A nanobody against a META domain-containing protein

An arginine projects from a helix beside a sheet of strands and a proline-bearing loop, marking one edge of a site on a META domain-containing protein from Paracoccus. The binder is a nanobody. All structures and binding outcomes here are predicted by computation, and none is measured.

Target sequence: MTSWPKLIPLLLMSACSTPELPEAQRINGVDWILVEMDGLPWGADVSLRIDGDRLTGVGPCNAYAAAQAATPPGFAARGIEPTDLPCADSERRRAEAEYIDRLGRVEAMRRDGSRLVLTGPGTEMIFAKREARGDEVF

Starting nanobody: EVQLVESGGGLVQTGDSLRLSCAASGSISSFVIYAWFRQAPGKQRELVARVGNGGDTEYADFAKVRFTISRDTAKQTVYLQMSSLRPEDTAVYYCAVAIAIRIYWGQGTQVTVSS

Backbone model:
Amino acid sequence: MTSWPKLIPLLLMSACSTPELPEAQRINGVDWILVEMDGLPWGADVSLRIDGDRLTGVGPCNAYAAAQAATPPGFAARGIEPTDLPCADSERRRAEAEYIDRLGRVEAMRRDGSRLVLTGPGTEMIFAKREARGDEVF
Amino acid sequence: EVQLVESGGGLVQTGDSLRLSCAASGSISSFVIYAWFRQAPGKQRELVARVGNGGDTEYADFAKVRFTISRDTAKQTVYLQMSSLRPEDTAVYYCAVAIAIRIYWGQGTQVTVSS
Repeated sequence: MTSWPKLIPLLLMSACSTPELPEAQRINGVDWILVEMDGLPWGADVSLRIDGDRLTGVGPCNAYAAAQAATPPGFAARGIEPTDLPCADSERRRAEAEYIDRLGRVEAMRRDGSRLVLTGPGTEMIFAKREARGDEVF
Repeated sequence: EVQLVESGGGLVQTGDSLRLSCAASGSISSFVIYAWFRQAPGKQRELVARVGNGGDTEYADFAKVRFTISRDTAKQTVYLQMSSLRPEDTAVYYCAVAIAIRIYWGQGTQVTVSS
């Protein structure tokens, strides 16, 4: 009586089926805004969007993109490439350079309520969801 | 692909105002930075103003008092309100849109300020 092989393949195929994550746990396709760096409030305009293996966002001076080279809950920004608009303000340049450097150190991501937490060696970043904005003229 | 349509340039007199507009066509599904640049004859292209996705603005020193950048996110349009125009403001004004790794440029609109 050799029923062992049938049960193992059937269980493995069932275990490979995963449901889609609930909206409250979703990380992809969300517009994230950086609000904390290493436990301190972050004031500069920094954003992140994760779409599978693609990362996009803006810093204070330039837009950027990168590859997401890891599988969740892993995170690995590879080939981070900002645009090259001139940026005269030294504070904006410094904040952007710091963010890009820290983003390259991140190794894991998790969602904590309405927040996204990115962590790596010597780095913790906390993002909040961007609030919906109606028609605006600044 | 994003295409930019600029408007609002022209010939004006010293002290006049102009409003430049730049409408982006195509789908913008990610974060974006809008900017205005200008290039006078024989000079390098220079930043006039920038507005980031969160609404943060930066102005060149010559623009800080007299110019205002604004945007309408629903229309994908950026504006440059220019006041108290001077002959040294004469240039081709370019709209720029930075998205991911690309910068899209308009063809430019001429602003000429006579004395």

Numbering is sequential along each chain, without an antibody scheme. Edited residues are always the binder's, and the partners they touch are the target's. The parent is the best design so far.

The first design makes two CDR3 edits, Ile101→Pro and Ile103→Leu. Ile101 rests on Glu81, and Ile103 on Thr83, Asp84 and Leu85. The predicted effect on binding is favorable, and this becomes the parent. Pro101 keeps Glu81, Leu103 keeps only Leu85, and binder Ala100 settles onto Ala63, Tyr64 and Ala65. Proline may stiffen the loop helpfully, though neither edit is tested alone.

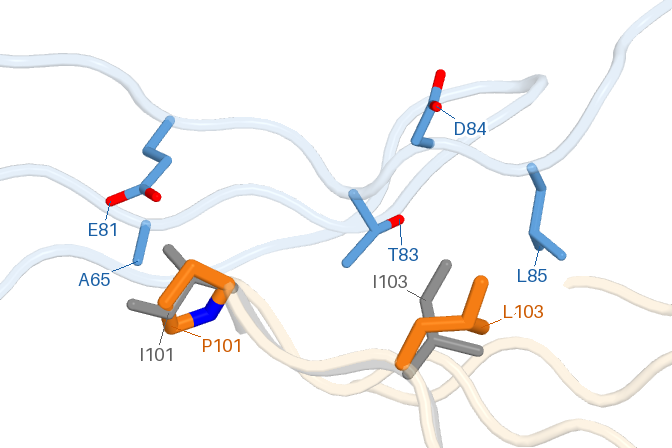
Ile101→Pro and Ile103→Leu near target Glu81 and Leu85, with old side chains gray, new ones orange and target residues blue. The close-ups each come from a single predicted structure, whose polar contacts are dashed; the discussion ignores those that don't recur across predictions.

Pro101→Tyr replaces the ring lying against Glu81. The computed effect is strongly unfavorable. Tyrosine reaches Ala65 instead, and binder Ala100 trades its packing for a backbone hydrogen bond to Tyr64, which apparently does not compensate.

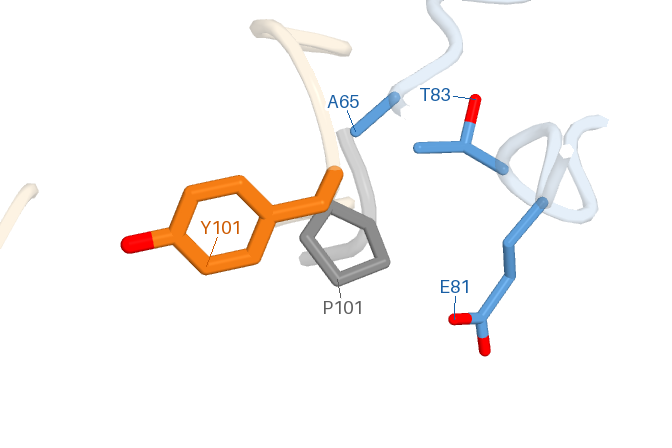
Pro101→Tyr near target Ala65, Glu81 and Thr83.

Ile33→Asn alters a CDR1 residue nestled against Val58, Asn62 and Leu85. Predicted affinity falls far below the parent's, and no reliable pose emerges. A polar amide probably cannot replace a branched hydrocarbon between the target's valine and leucine.

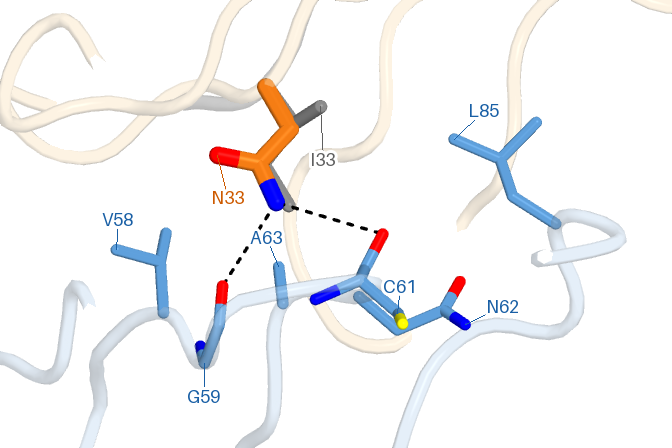
Ile33→Asn near target Val58, Asn62 and Leu85.

Arg50→Val, Gly54→Asn and Glu58→Leu all lie in CDR2. Arg50 hydrogen-bonds to the backbone of Cys61 and Pro86, and the Gly54 backbone to Asp45. Glu58 bonds to the Asp89 backbone and leans on Arg92, the helix arginine. Should the binder carry these edits, its affinity is expected to drop sharply. Its placement becomes uncertain, and the three effects cannot be separated.

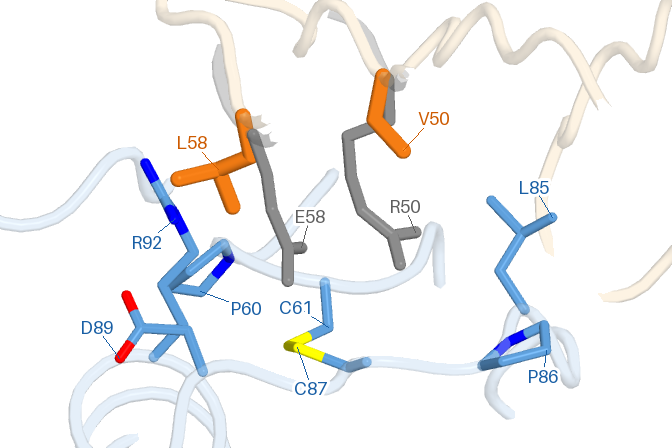
Arg50→Val and Glu58→Leu, laid onto the parent's pose, near target Cys61, Pro86 and Arg92.

Next come Ser30→His, Arg50→Leu and Ala98→Met. Ser30 in CDR1 hydrogen-bonds to Asp31, Arg50 holds the same backbone groups, and Ala98 in CDR3 sits against Thr83 and Leu85. Set beside the parent, this variant is predicted to bind much more weakly, without a dependable pose. Methionine may crowd the alanine's space, but any of the edits could contribute.

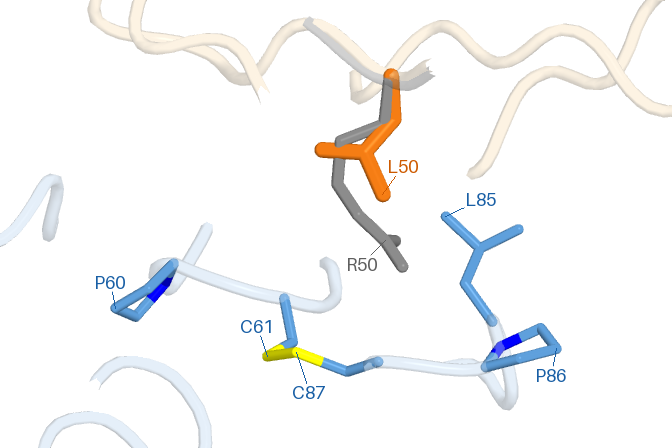
Arg50→Leu, laid onto the parent's pose, near target Pro60, Cys61 and Pro86.

Phe31→Ser accompanies Ala100→Thr. Phe31 in CDR1 spreads over Asp31, Ser47, Leu48, Arg49, Thr56 and Gly57, while Ala100 covers Ala63 through Ala65. Given these edits, diminished binding is expected. Threonine preserves the alanine's contacts, but serine touches only Gly57, and binder Gly54 and Glu58 lose their bonds to Asp45 and Asp89. Reduced coverage of the sheet is a plausible cause.

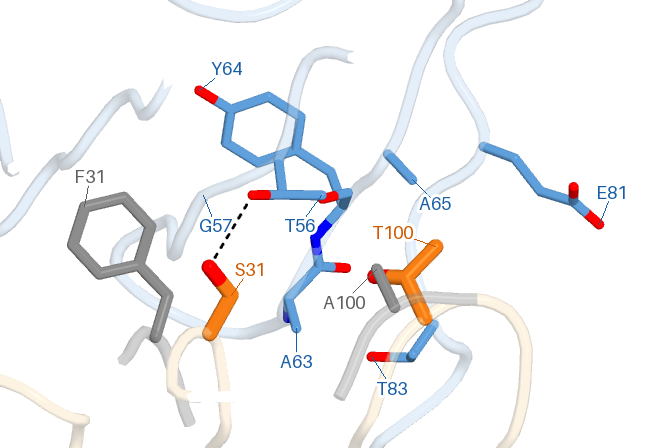
Phe31→Ser and Ala100→Thr near target Thr56, Gly57 and Ala63 through Ala65.

Another design combines Arg50→Asn, Ile99→Leu and Ala100→Tyr. Arg50 bonds to Cys61 and Pro86, Ile99 grazes Ala63 and Thr83, and Ala100 lies against the Tyr64 strand. The modelled effect on binding is very unfavorable, leaving no trustworthy pose. Tyrosine may be too bulky there, although it is not isolated.

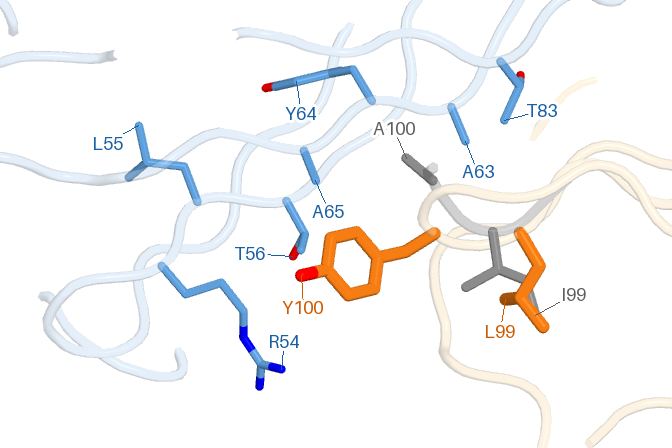
Ile99→Leu and Ala100→Tyr near target Ala63, Tyr64, Ala65 and Thr83.

Asp56→Gln, Glu58→Phe and Ala98→Gln follow. Asp56 in CDR2 touches Asp45 and forms a salt bridge with Arg92, Glu58 contacts Asp89 and Arg92, and Ala98 meets Thr83 and Leu85. The predicted effect is a large loss of binding, with the pose unresolved. Removing both acids beside the arginine could be responsible, as could enlarging position 98.

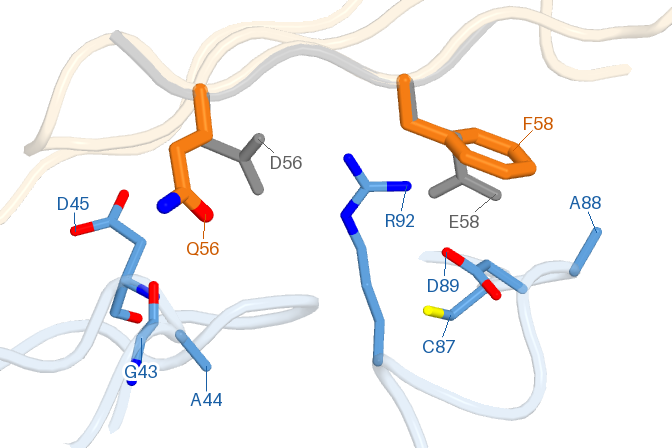
Asp56→Gln and Glu58→Phe, laid onto the parent's pose, near target Asp45, Asp89 and Arg92.

Phe31→Ser returns with Val32→Asp and Glu58→Arg. Phe31 covers the sheet, its neighbor Val32 brushes Val58, and Glu58 rests on Arg92. Computed affinity is greatly diminished, and no convincing pose is found. Repulsion between the new arginine and the target's Arg92 may compound the loss of the ring.

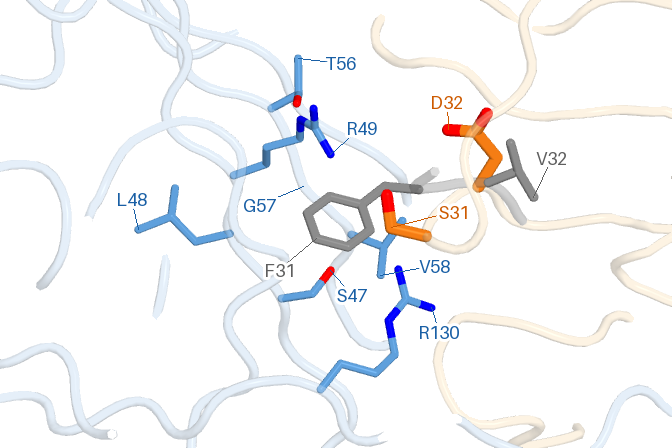
Phe31→Ser and Val32→Asp, laid onto the parent's pose, near target Ser47, Thr56 and Val58.

Gly52→Asp adds a side chain where CDR2 scarcely reaches Asp45. With this edit, affinity is expected to rise, and the design becomes the parent. Asp52 packs against Val58, while binder Asn53 leaves that valine and the bonds from binder Gly54 to Asp45 and Glu58 to Asp89 disappear. These contacts do not readily explain the gain.

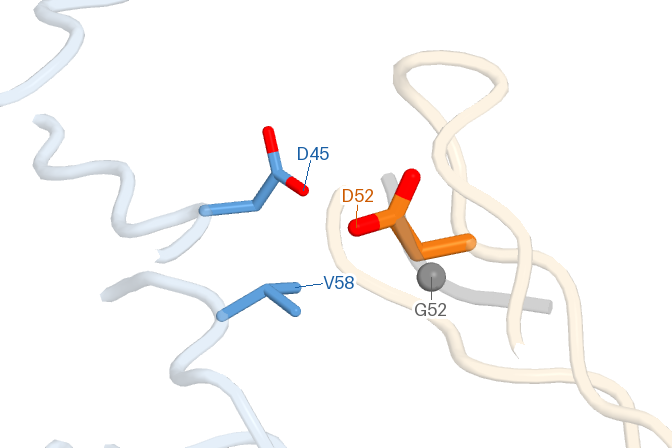
Gly52→Asp near target Asp45 and Val58.

Phe31→Thr is paired with Arg50→Tyr. Phe31 still lies across the sheet, while Arg50 now bonds to the Pro60 backbone and sits near the like charge of Arg92. Variant and parent are predicted to bind about equally, so the parent stays. Thr31 hydrogen-bonds to Thr56, and Tyr50 to Arg92. Neither original side chain appears essential, perhaps because new bonds offset what is lost.

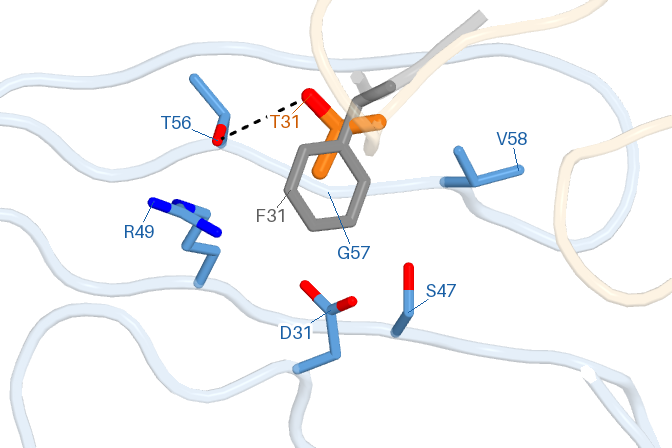
Phe31→Thr near target Arg49, Thr56 and Gly57.

Gly54→Leu and Arg102→Asp change lightly engaged residues: Gly54 skims Arg130 and Arg133, and Arg102 in CDR3 skims Thr83. The model expects improved binding, and both edits are carried forward. Leu54 packs on the target's Ile33, Asp45 and Arg130, and binder Asn53 bonds to Ser47 and regains Val58. Asp102 remains peripheral, so leucine's added nonpolar surface is the likelier, though unproven, explanation.

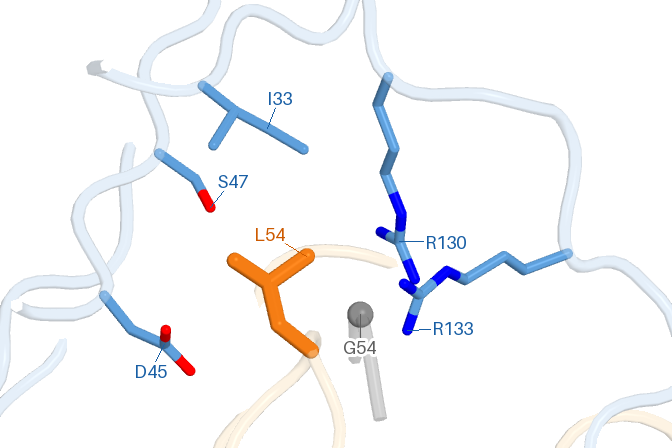
Gly54→Leu near target Ile33, Asp45 and Arg130.

The next edits are Arg50→Lys, Leu54→Pro and Ile99→Val. Arg50 bonds to the Pro60 and Cys61 backbone, Leu54 occupies its new patch, and Ile99 grazes Thr83. Their predicted effect is strongly unfavorable. The pose shifts, Lys50 and Pro54 make only glancing contact, and binder Asn53 loses Ser47 and Val58. Proline may both vacate the patch and distort CDR2.

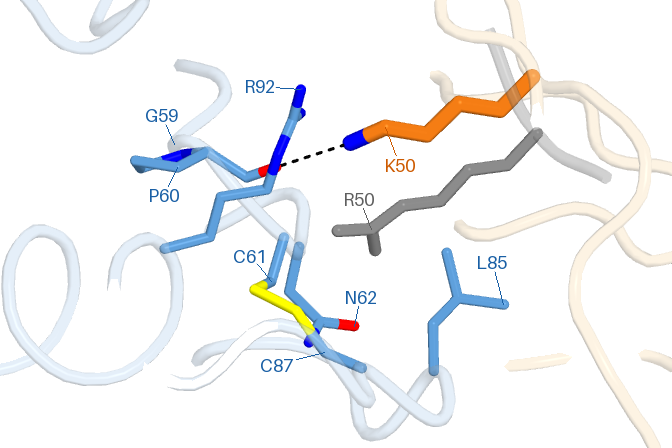
Arg50→Lys near target Pro60, Cys61 and Arg92.

Phe31→Gln, Arg50→Gly and Glu58→Gln arrive together. Phe31 spans the sheet, Arg50 holds Pro60 and Cys61, and Glu58 bonds to Asp89 and forms a salt bridge with Arg92. The computed effect is favorable, making this the parent. Gln31 hydrogen-bonds to Asp31 and Ser47 while retaining some packing, and Gln58 bonds to the Ala88 backbone and rests on Arg92. Gly50 has no lasting contact, and binder Leu47 meets Pro86. New hydrogen bonds and relief of repulsion near Arg92 may both help. Losing Arg50 therefore seems insufficient to explain the earlier setbacks.

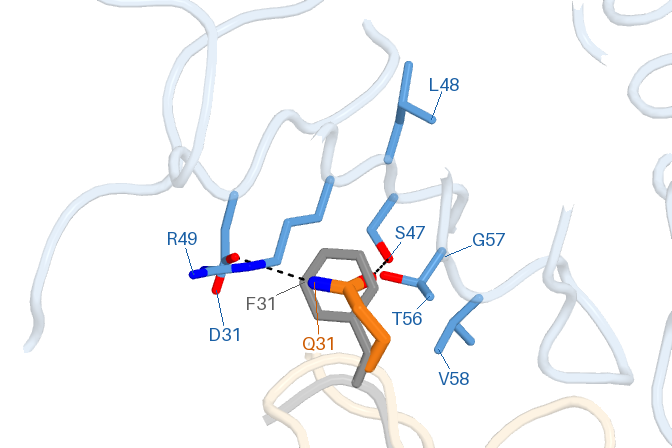
Phe31→Gln near target Asp31, Ser47, Arg49 and Thr56.

Ile33→Pro comes with Tyr59→Lys. Ile33 contacts Val58, Asn62 and Leu85, whereas Tyr59 in CDR2 hardly reaches Ala88. Predicted affinity is far lower than the parent's. Pro33 touches Val58 and Ala63 but loses Asn62 and Leu85, and the bonds from binder Ser30 and Gln31 to Asp31 and Ser47 vanish. Lys59 stays marginal, suggesting that proline unsettles CDR1.

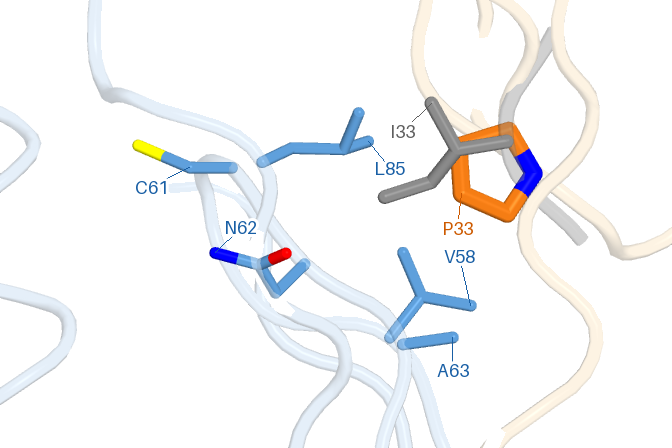
Ile33→Pro near target Val58, Asn62, Ala63 and Leu85.

Asp56→Ser and Pro101→Asp alter the partners of Arg92 and Glu81, respectively. Should the binder carry both, its modelled affinity falls steeply and its pose becomes doubtful. One edit removes a salt bridge and the other would put an acid beside a glutamate, so either could be costly.

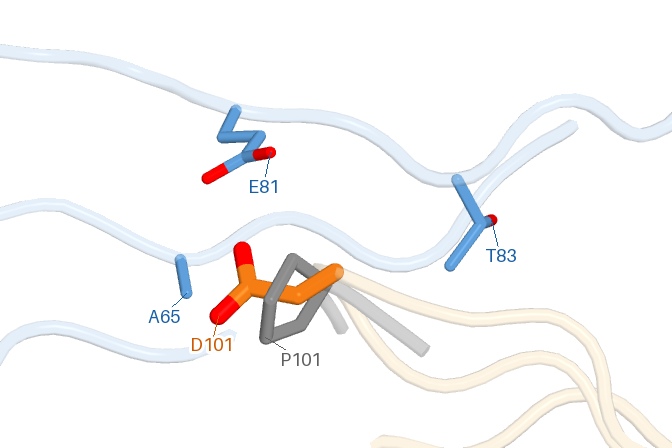
Pro101→Asp, laid onto the parent's pose, near target Ala65, Glu81 and Thr83.

Ala98→Tyr enlarges the residue against Thr83 and Leu85. This variant is predicted to bind far more weakly than the parent and finds no secure pose. There is probably room for little more than a methyl group, consistent with the methionine and glutamine designs.

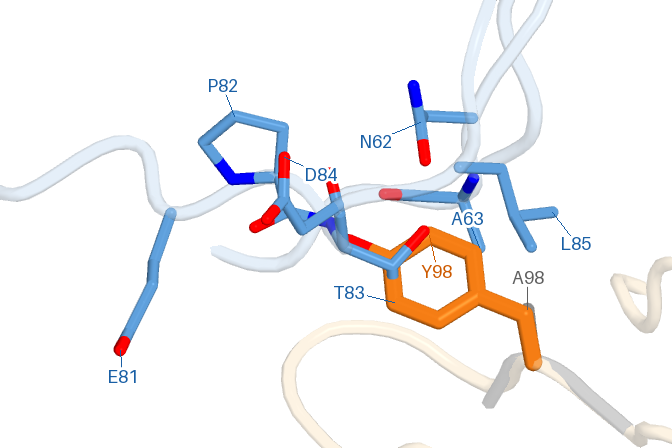
Ala98→Tyr, laid onto the parent's pose, near target Thr83, Asp84 and Leu85.

Gln58→Met removes the amide that bonds to Ala88 and lies on Arg92. Given this edit, binding is expected to be roughly unaltered, and the parent stays. Methionine only brushes Cys61, Pro86 and Arg92, suggesting that the glutamine's contacts are dispensable.

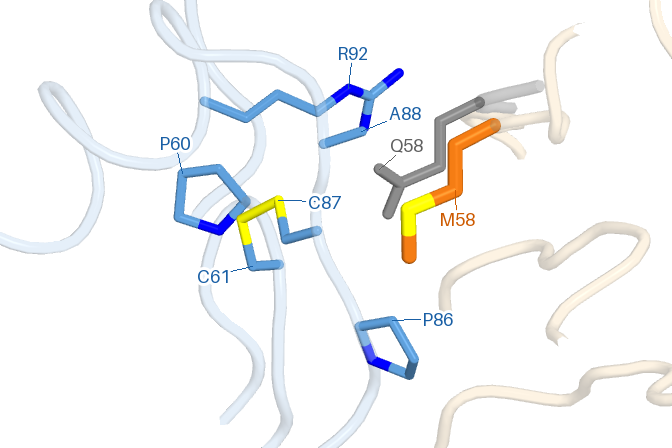
Gln58→Met near target Cys61, Pro86, Ala88 and Arg92.

The best design carries Phe31→Gln, Arg50→Gly, Gly52→Asp, Gly54→Leu, Glu58→Gln, Ile101→Pro, Arg102→Asp and Ile103→Leu. It has a confidently modelled interface and is predicted to bind far better than the starting nanobody.

Final sequence: EVQLVESGGGLVQTGDSLRLSCAASGSISSQVIYAWFRQAPGKQRELVAGVDNLGDTQYADFAKVRFTISRDTAKQTVYLQMSSLRPEDTAVYYCAVAIAPDLYWGQGTQVTVSS

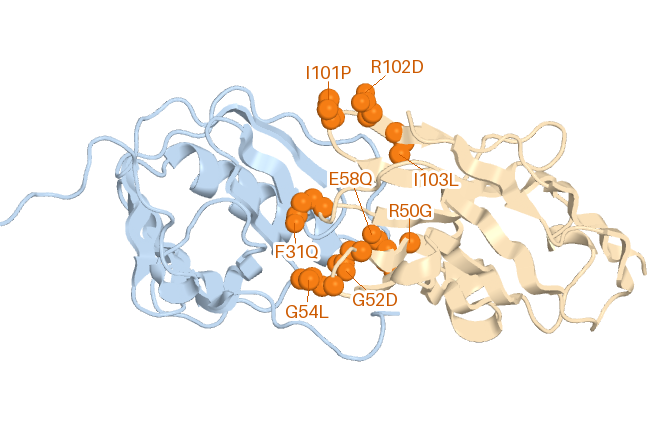
The final complex, with the target pale blue, the binder pale orange and side chains that differ from the start as orange spheres.

The predictions favor a close nonpolar fit around the target's Val58 and Leu85, supplied by binder Ile33, Phe37, Leu103 and a small residue at 98. They favor compact Ala100 and Pro101 against the Tyr64 strand and Glu81, and leucine at 54 against the target's Ile33. Binder position 31 appears to need either broad packing or hydrogen bonds to the sheet. Facing Arg92, the favored designs all keep Asp56, while positions 50 and 58 accept several uncharged residues. Asp52 is favored for unclear reasons. The clearest things to avoid are asparagine at 33 and tyrosine at 98 or 101. Combined edits also caution against proline at 33 or 54, serine at 31, and like charges set against Arg92 or Glu81.